Substitutions in a minibinder against polyketide cyclase

The target is a polyketide cyclase from Actinomycetota: MEQLDKGVVTVTREFKAPAQAVWDVLSDGWFYATWVVGASRVRGVDEGWPAEGTRIHHSFGVWPAVVSDTTHVLRSIPPTELVLRAKGWPAGEAEVVITVTPAGDDTCTVAMAEDAVTGPGTLMPQPLRQLAIGPRNVEALRRLAYLAEGRHRQGLTP

The starting minibinder has 81 residues: DDDDDDGIEVIFIDGDDDDDDELAAKAAEILVDYYRKEYPGRKVKIYVFYADPGTVLANARFRDDDGNLVSDAFFFDFRKR

Computed backbone of the complex, before any changes:
Amino acid sequence: MEQLDKGVVTVTREFKAPAQAVWDVLSDGWFYATWVVGASRVRGVDEGWPAEGTRIHHSFGVWPAVVSDTTHVLRSIPPTELVLRAKGWPAGEAEVVITVTPAGDDTCTVAMAEDAVTGPGTLMPQPLRQLAIGPRNVEALRRLAYLAEGRHRQGLTP
Amino acid sequence: DDDDDDGIEVIFIDGDDDDDDELAAKAAEILVDYYRKEYPGRKVKIYVFYADPGTVLANARFRDDDGNLVSDAFFFDFRKR
Repeated sequence: MEQLDKGVVTVTREFKAPAQAVWDVLSDGWFYATWVVGASRVRGVDEGWPAEGTRIHHSFGVWPAVVSDTTHVLRSIPPTELVLRAKGWPAGEAEVVITVTPAGDDTCTVAMAEDAVTGPGTLMPQPLRQLAIGPRNVEALRRLAYLAEGRHRQGLTP
Repeated sequence: DDDDDDGIEVIFIDGDDDDDDELAAKAAEILVDYYRKEYPGRKVKIYVFYADPGTVLANARFRDDDGNLVSDAFFFDFRKR
């Protein structure tokens, strides 16, 4: 939260999975493109992901309109906080704050906030870009929930 | 023939209701056919997640021609025709 402006909308979702199950999905960088809307391929995950400073190498789009870039971890407090610096076409760089708050034995609340921090995306007024970012992050949380809840129900761990 | 395991493994991850296995199976069939055609003989692991009614998420992992691990993400929306 301290890394993003107060004008940034935080989206939240209750997950039918414990906080650790959500963190296990976040910790499997090879699933990154499955829950992040717009990403299509992961080509590299640094050893130790999601430790601070580690990176994912990913691609956006479909061939031949594919853009390759990286996302790296700015802060990692397992199992409750992950802050990412994502590079992406066309907006330059964004910061993404993901907060996982335990609620019960098998539930948690996941919050996600994002805004552009460098590049041409910062030229768009914040309320306008938040109108686009918010719905994308609602969908990202929906996808993340299916991954985490499905793995938890089936008893799978990384 | 499609009943032979060419190194393609499919792992189904159940939804919260055990429910629309038919759509998950359809997505899996599409992906198996795709990887057999585009990467013949390649070992591929495909995770299939049933999401909302009518949607399926998938993640396919394989090694490219240089031996590097790659994962592809797929979203199937069977609500649209």

Every structure and binding effect described here is computed, and none is measured.

Trial 1. The starting design is our first reference, and its loop residue Gly15 only grazes the target's Arg153. How does G15W alter the way the binder recognises the target? Prediction: Recognition is essentially unchanged, and the reference stays. Trp15 lies against the target's Glu149 and Arg153, so added contact need not bring added benefit.

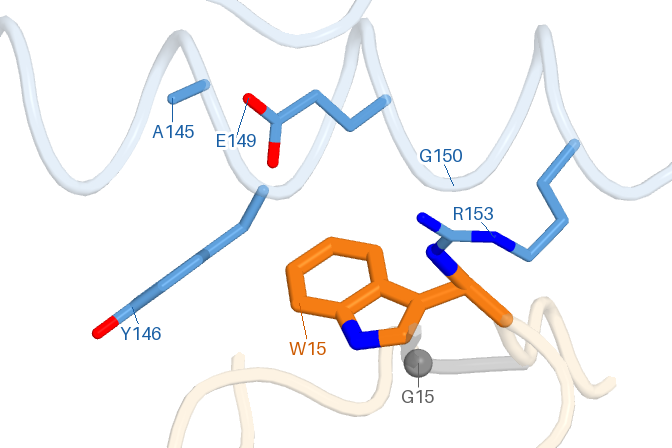
G15W near target Glu149 and Arg153, with the old residue in gray, the new one in orange and target residues in blue. Here and below, any dashes link polar atoms that lie close in one sampled model; the discussion ignores those that don't recur across predictions.

Trial 2. Phe75, on the binder's fourth strand, rests against the target's Arg143. Does the F75Y variant retain less affinity than the reference? Prediction: No, it retains about the same, and the substitution is set aside. Tyr75 keeps that contact and adds a hydrogen bond to the target's Arg142, which may do little more than replace bonds to water.

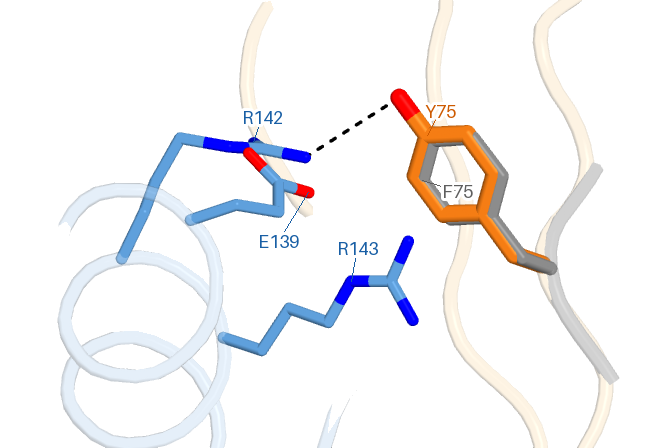
F75Y with target Glu139, Arg142 and Arg143.

Trial 3. The binder's Ala51 sits against target Tyr146, and its Leu57 against target Arg143. Are A51S and L57F together expected to increase affinity? Prediction: No; a decrease is expected, and the reference stands. Ser51 scarcely reaches Tyr146, while Phe57 touches both target residues. The polar serine may spoil a small nonpolar contact, or the ring may crowd the site; the pair cannot tell us which.

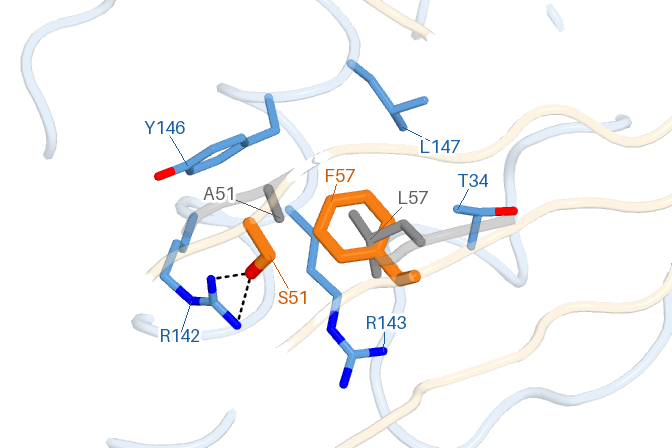
A51S and L57F among target Arg143, Tyr146 and Leu147.

Trial 4. The binder's loop residue Asp16 brushes target Arg153, and its fourth-strand Val70 leans on target Arg41. Is binding worse or better with D16Q and V70M? Prediction: Neither; it is about the same, so we keep the reference. Gln16 skims the target's Lys16, Glu149 and Arg153, and Met70 reaches target Arg43 as well as Arg41. Ordering these flexible side chains may cost what their contacts gain.

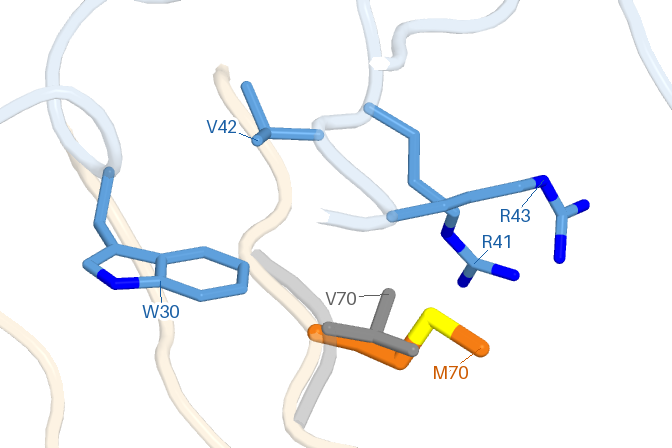
V70M beside target Trp30, Arg41, Val42 and Arg43.

Trial 5. Ile13, on the binder's first strand, touches target Gly150 and Leu156, while Tyr47, on its second, touches target Phe31. Would I13F with Y47E tighten or loosen the grip? Prediction: Tighten it, and this variant becomes the reference. Phe13 adds target Arg151 and Gln154 to the earlier contacts, and Glu47 still meets Phe31, although binder Asp14 loses a backbone hydrogen bond to Gln154. The broad ring at 13 is a plausible source of the gain, but neither substitution is tested alone.

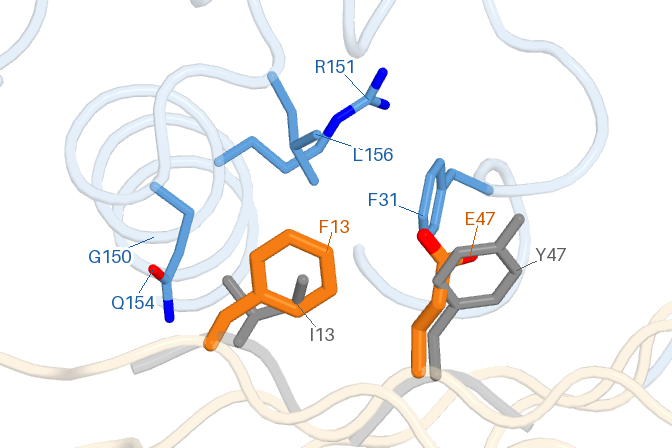
I13F and Y47E with target Phe31, Gly150, Arg151, Gln154 and Leu156.

Trial 6. The binder's loop residue Asp52 lies against target Tyr146 and shares a backbone hydrogen bond with it. Its fourth-strand Ala73 nestles against target Ala33 and Thr34 and pairs backbones with target Ser40. Would the variant with D52G and A73R bind better or worse? Prediction: Worse than the reference, which we retain. Gly52 hardly meets the target. Arg73 adds a hydrogen bond to the backbone of target Ala39 but brings positive charge near target Arg143, and binder Thr55, Asn59 and Phe75 lose contacts. Repulsion, crowding and a looser loop could all contribute.

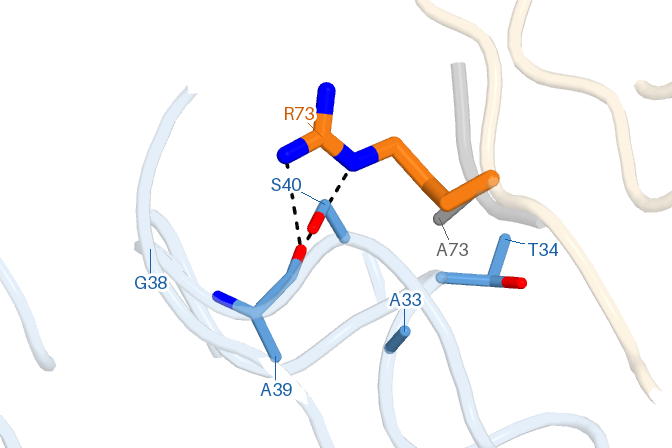
A73R beside target Ala33, Thr34, Ala39 and Ser40.

Trial 7. In the present reference, binder Asp16 forms a salt bridge with the target's Lys16. How does D16E alter recognition? Prediction: It stays much the same, and aspartate remains. Glu16 keeps the bridge and also lies along the lysine, which suggests that extra length adds little once the charges already meet.

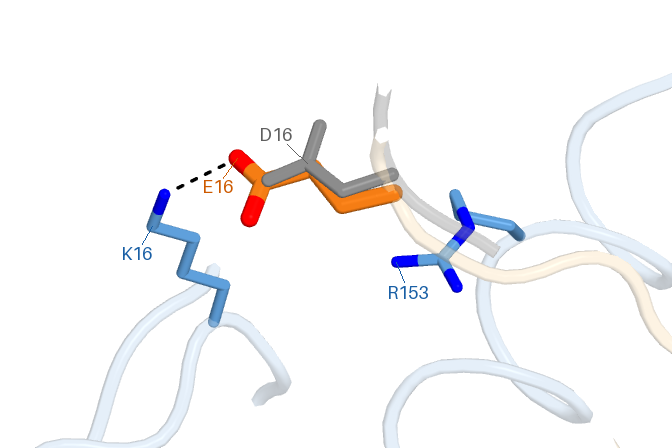
D16E with target Lys16 and Arg153.

Trial 8. On the binder's fourth strand, Leu69 touches target Trp30, and Ala73 meets target Ala33, Thr34 and the Ser40 backbone. Does the variant with L69V and A73V retain less affinity than the reference? Prediction: Yes, far less, and both are dropped. The valines keep these partners, but binder Asp52, Thr55 and Phe75 lose contacts with target Tyr146, Arg142 and Arg143, respectively. A branched side chain at 73 may lever the sheet away from that helix, though the shorter residue at 69 could also matter.

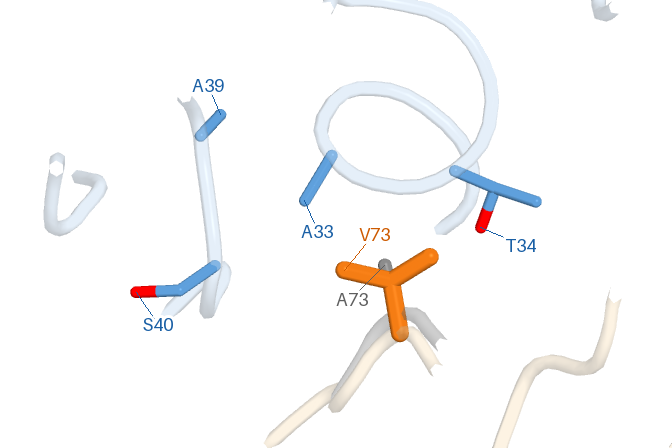
A73V with target Ala33, Thr34, Ala39 and Ser40.

Trial 9. The binder's second-strand Phe49 lies among target Phe31, Leu147 and Arg151, and its Leu69 meets target Trp30. Should we expect F49N with L69Y to increase affinity? Prediction: No; we should expect a decrease, so the reference holds. Tyr69 still meets Trp30. Asn49 keeps Leu147 and hydrogen bonds to the backbone of target Tyr146, but gives up Phe31 and Arg151, while other contacts shift. A small polar group is probably a poor replacement for a ring on this largely nonpolar patch, although its effect is not isolated.

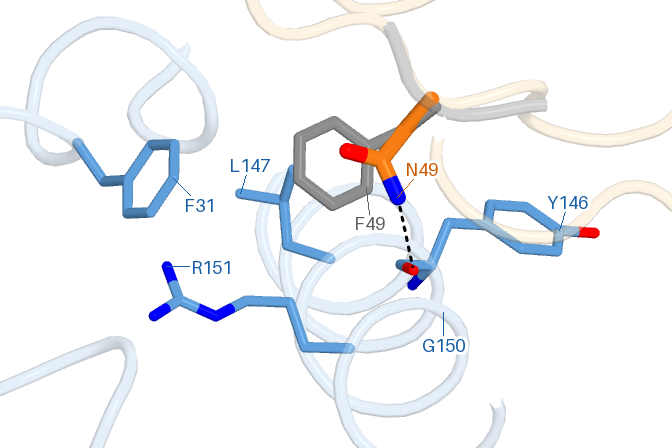
F49N among target Phe31, Tyr146, Leu147 and Arg151.

Trial 10. Asn59, on the binder's third strand, touches target Phe31 and hydrogen bonds to target Thr34 and the Trp30 backbone. Is binding worse or better with N59S? Prediction: Neither, and the reference keeps asparagine. Ser59 holds the Phe31 contact without the hydrogen bonds. Perhaps those bonds only just repay the cost of removing water from the amide.

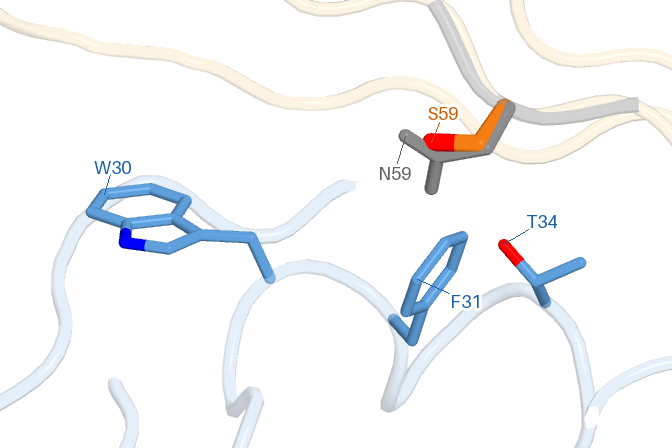
N59S beside target Trp30, Phe31 and Thr34.

Trial 11. Binder Phe49 covers target Phe31, Leu147 and Arg151, while binder Ala73 sits by target Ala33, Thr34 and Ser40. Would F49G with A73T tighten or loosen the grip? Prediction: Loosen it greatly, and the reference stays. No reliable bound arrangement emerges, so we have no new contacts to read. Losing the ring, weakening a strand with glycine and adding a branch at 73 are all possible causes.

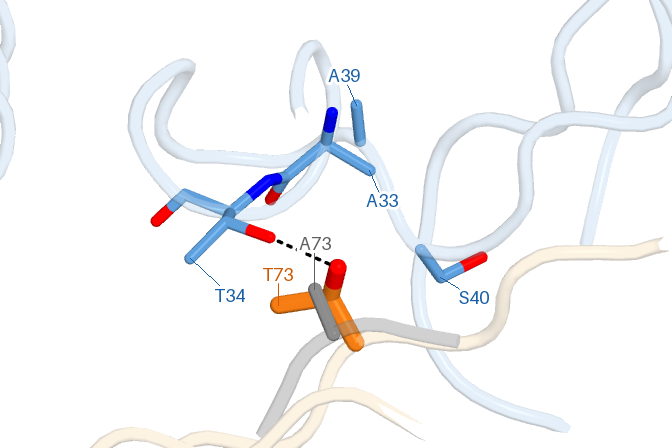
A73T with target Ala33, Thr34, Ala39 and Ser40.

Trial 12. The binder's fourth-strand Ser71 touches target Trp30, hydrogen bonds to its backbone, and pairs backbones with target Val42. Would the S71Q variant bind better or worse than the reference? Prediction: Worse, so serine stays. Gln71 preserves these interactions, but binder Asn59 loses its hold on target Trp30 and Phe31, and binder Phe12 loses a backbone hydrogen bond to target Gln154. The longer side chain seems to fit only by displacing other parts of the interface.

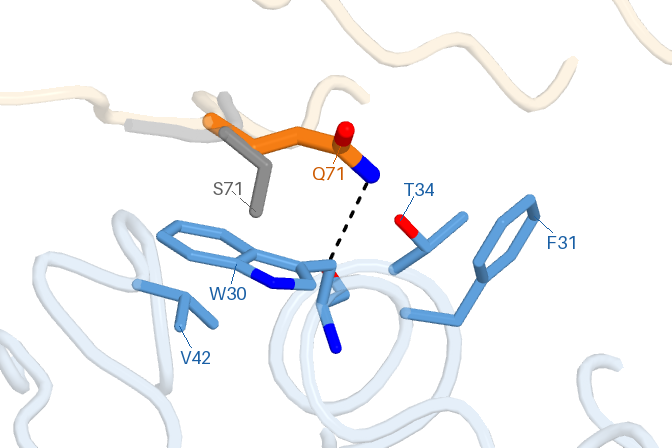
S71Q among target Trp30, Phe31, Thr34 and Val42.

Trial 13. Next along the binder's strand, Asp72 makes a salt bridge with target Arg41. How does D72S alter recognition of the target? Prediction: Recognition worsens, and we keep aspartate. Ser72 still hydrogen bonds to Arg41 but offers no opposite charge. Because this substitution comes alone, we can reasonably infer that the charge pairing matters.

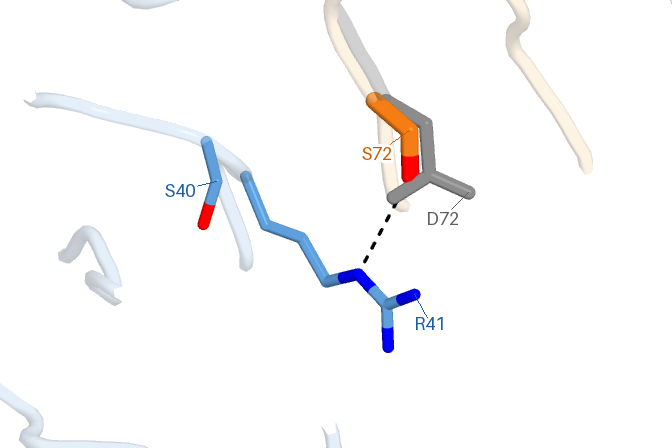
D72S beside target Ser40 and Arg41.

Trial 14. The binder's Glu47 rests on target Phe31, and its Phe75 on target Arg143. Does the variant with E47H and F75L retain less affinity than the reference? Prediction: Yes, it retains less, and neither is adopted. His47 still meets Phe31, but Leu75 nearly loses Arg143, and binder Thr55 loses its hydrogen bond to target Arg142. A flat ring may cover arginine better than leucine does, though the lost negative charge at 47 may count too.

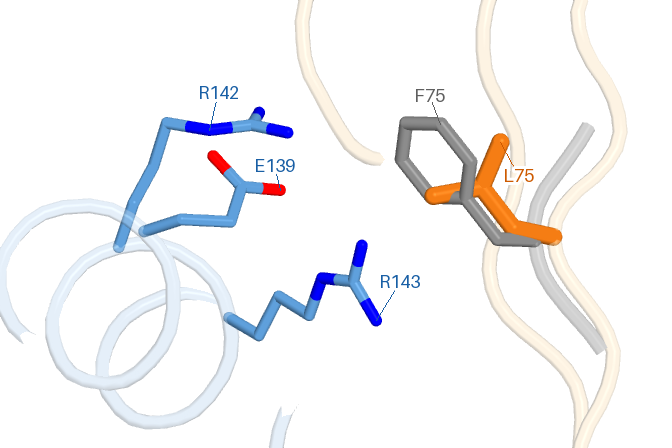
F75L with target Glu139, Arg142 and Arg143.

Trial 15. The binder's loop residue Asp14 makes a backbone hydrogen bond with target Arg153, while Ala24, in the binder's helix, has no lasting target contact. Are D14G and A24L expected to increase affinity? Prediction: Yes, an increase is expected, and both enter the reference. Gly14 only brushes Arg153 and Leu24 has no steady partner on the target, so the contacts do not explain the gain. Glycine might ease a turn, or leucine might stabilise the binder's fold.

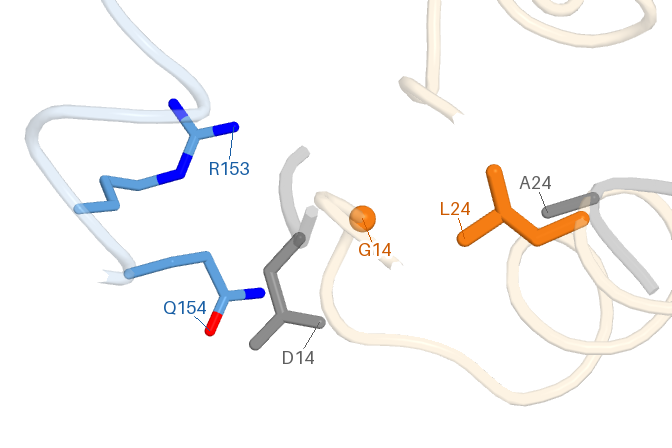
D14G and A24L, shown with target Arg153 and Gln154.

Trial 16. Binder Leu69 lies against target Trp30, and binder Asp72 pairs its charge with target Arg41. Is binding worse or better with L69Y and D72W? Prediction: Much worse, and the reference stands. Tyr69 keeps Trp30, but Trp72 merely lies against Arg41, which also loses touch with binder Val70. Blaming the lost salt bridge would agree with D72S, but Tyr69 was also part of the weaker variant in trial 9 and may share responsibility.

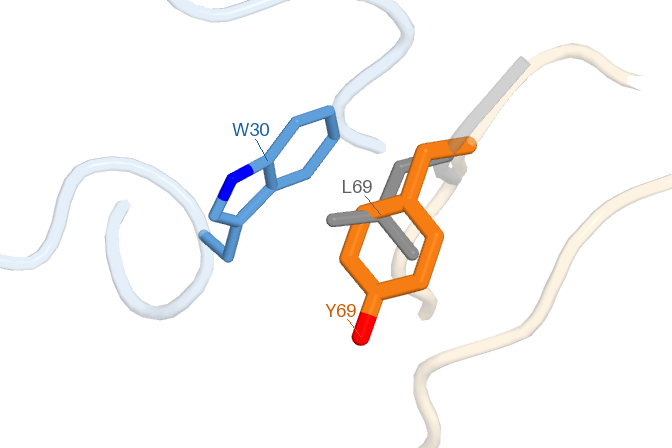
L69Y beside target Trp30.

Trial 17. Binder Phe75 still rests against target Arg143. Would F75Y, made in the current reference, tighten or loosen the grip? Prediction: Tighten it, and Tyr75 is carried forward. It keeps the Arg143 contact, while binder Arg61 comes near the like-charged target Arg151; neither accounts for the improvement. The same substitution made little difference in trial 2, so its value may depend on the changes adopted since.

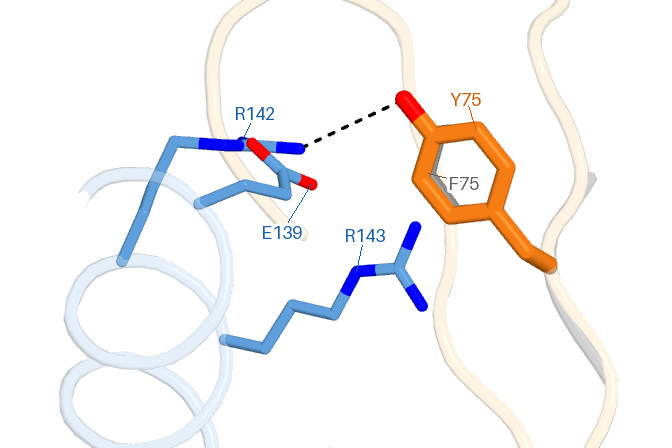
F75Y beside target Glu139, Arg142 and Arg143.

Trial 18. Binder Val70 leans on target Arg41. Would the V70A variant bind better or worse than the reference? Prediction: Worse, so valine remains. Ala70 leaves Arg41 and only skims target Trp30 and Val42, and binder Thr55 loses its bond to target Arg142. New polar contacts appear elsewhere, including a salt bridge from binder Glu47 to target Arg151, but they apparently cannot make up for the losses.

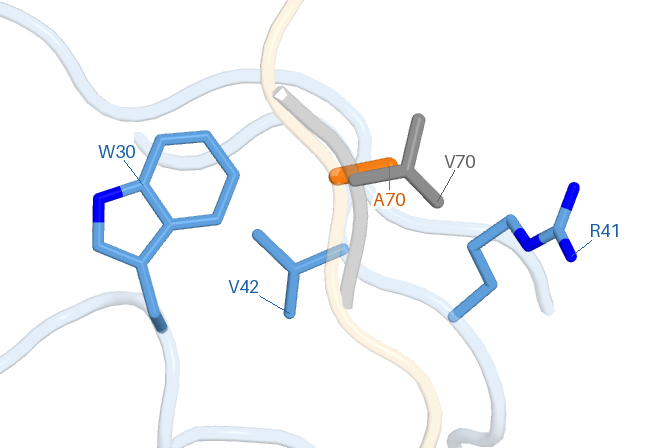
V70A with target Trp30, Arg41 and Val42.

Trial 19. On the binder's second strand, Glu47 touches target Phe31, and Tyr50 grazes target Tyr146. How do E47Y and Y50P alter recognition? Prediction: Recognition worsens sharply, and the reference is retained. Tyr47 keeps Phe31, and Pro50 makes only faint contact with target Tyr146 and Arg153. Binder Asp52 and Leu57 gain contacts, while binder Phe49 loses target Arg151 and binder Thr55 loses target Arg142. Proline lacks the backbone hydrogen that sheets use for pairing and may distort the strand, although restoring Tyr47 could also undo some of the gain in trial 5.

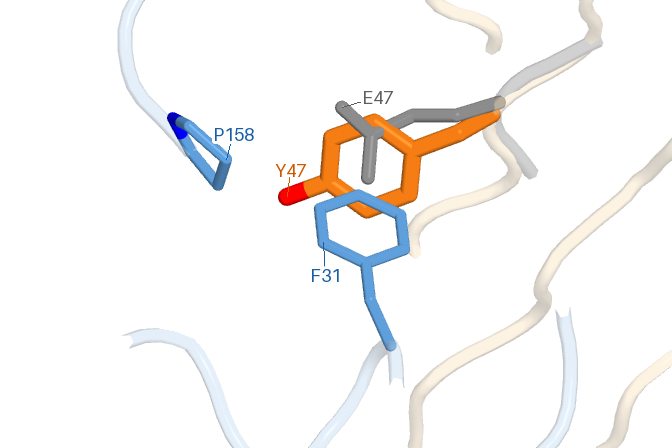
E47Y with target Phe31 and Pro158.

The best design overall is that of trial 17, which carries I13F, D14G, A24L, Y47E and F75Y. It is predicted to bind far better than the starting design, and its interface is modelled with confidence.

Its sequence is: DDDDDDGIEVIFFGGDDDDDDELLAKAAEILVDYYRKEYPGRKVKIEVFYADPGTVLANARFRDDDGNLVSDAFYFDFRKR

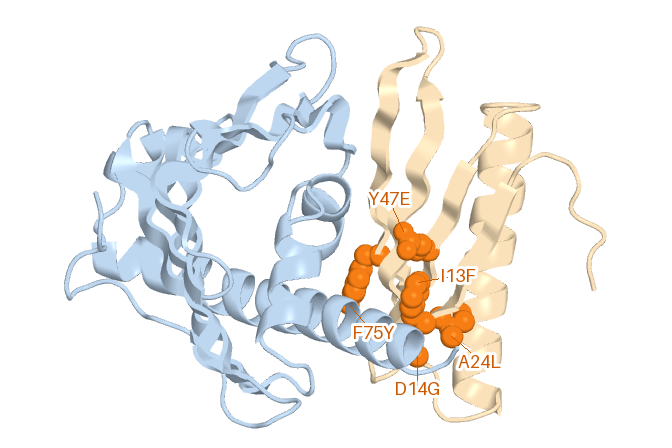
The whole final complex, with the target in pale blue, the binder in pale orange and side chains that differ from the start as orange spheres.

What, then, does this target want from a binder? The predictions favor a sheet whose fourth strand pairs with the backbone of target Ser40 and Val42, using small residues, Ala73 and Ser71. On the same strand they favor a negative charge at binder position 72 and a nonpolar side chain larger than alanine at 70, both against target Arg41. Binder Leu69 covers target Trp30, though its replacements were never tested alone.

Across the target's helices, the favored design uses aromatic rings: Phe49 against target Phe31, Leu147 and Arg151, Phe13 against target Gly150, Arg151 and Gln154, and Tyr75 against target Arg143. The binder's Ala51, Asp52, Thr55 and Leu57 complete the contact with target Arg142, Arg143 and Tyr146. Its Glu47 touches target Phe31, and its untested Arg61 forms a salt bridge with target Asp28. Binder Gly14 and Leu24 are favored as a pair despite making little contact, while positions 15, 16 and 59 tolerate the substitutions tried.

The predictions argue against removing the charge at binder position 72, lengthening 71 or trimming 70. Less directly, because the evidence comes from paired substitutions, they discourage enlarging 73, losing the ring at 49 or 75, and putting proline in the second strand. They favor preserving the fit of the whole sheet over adding contacts at any one position.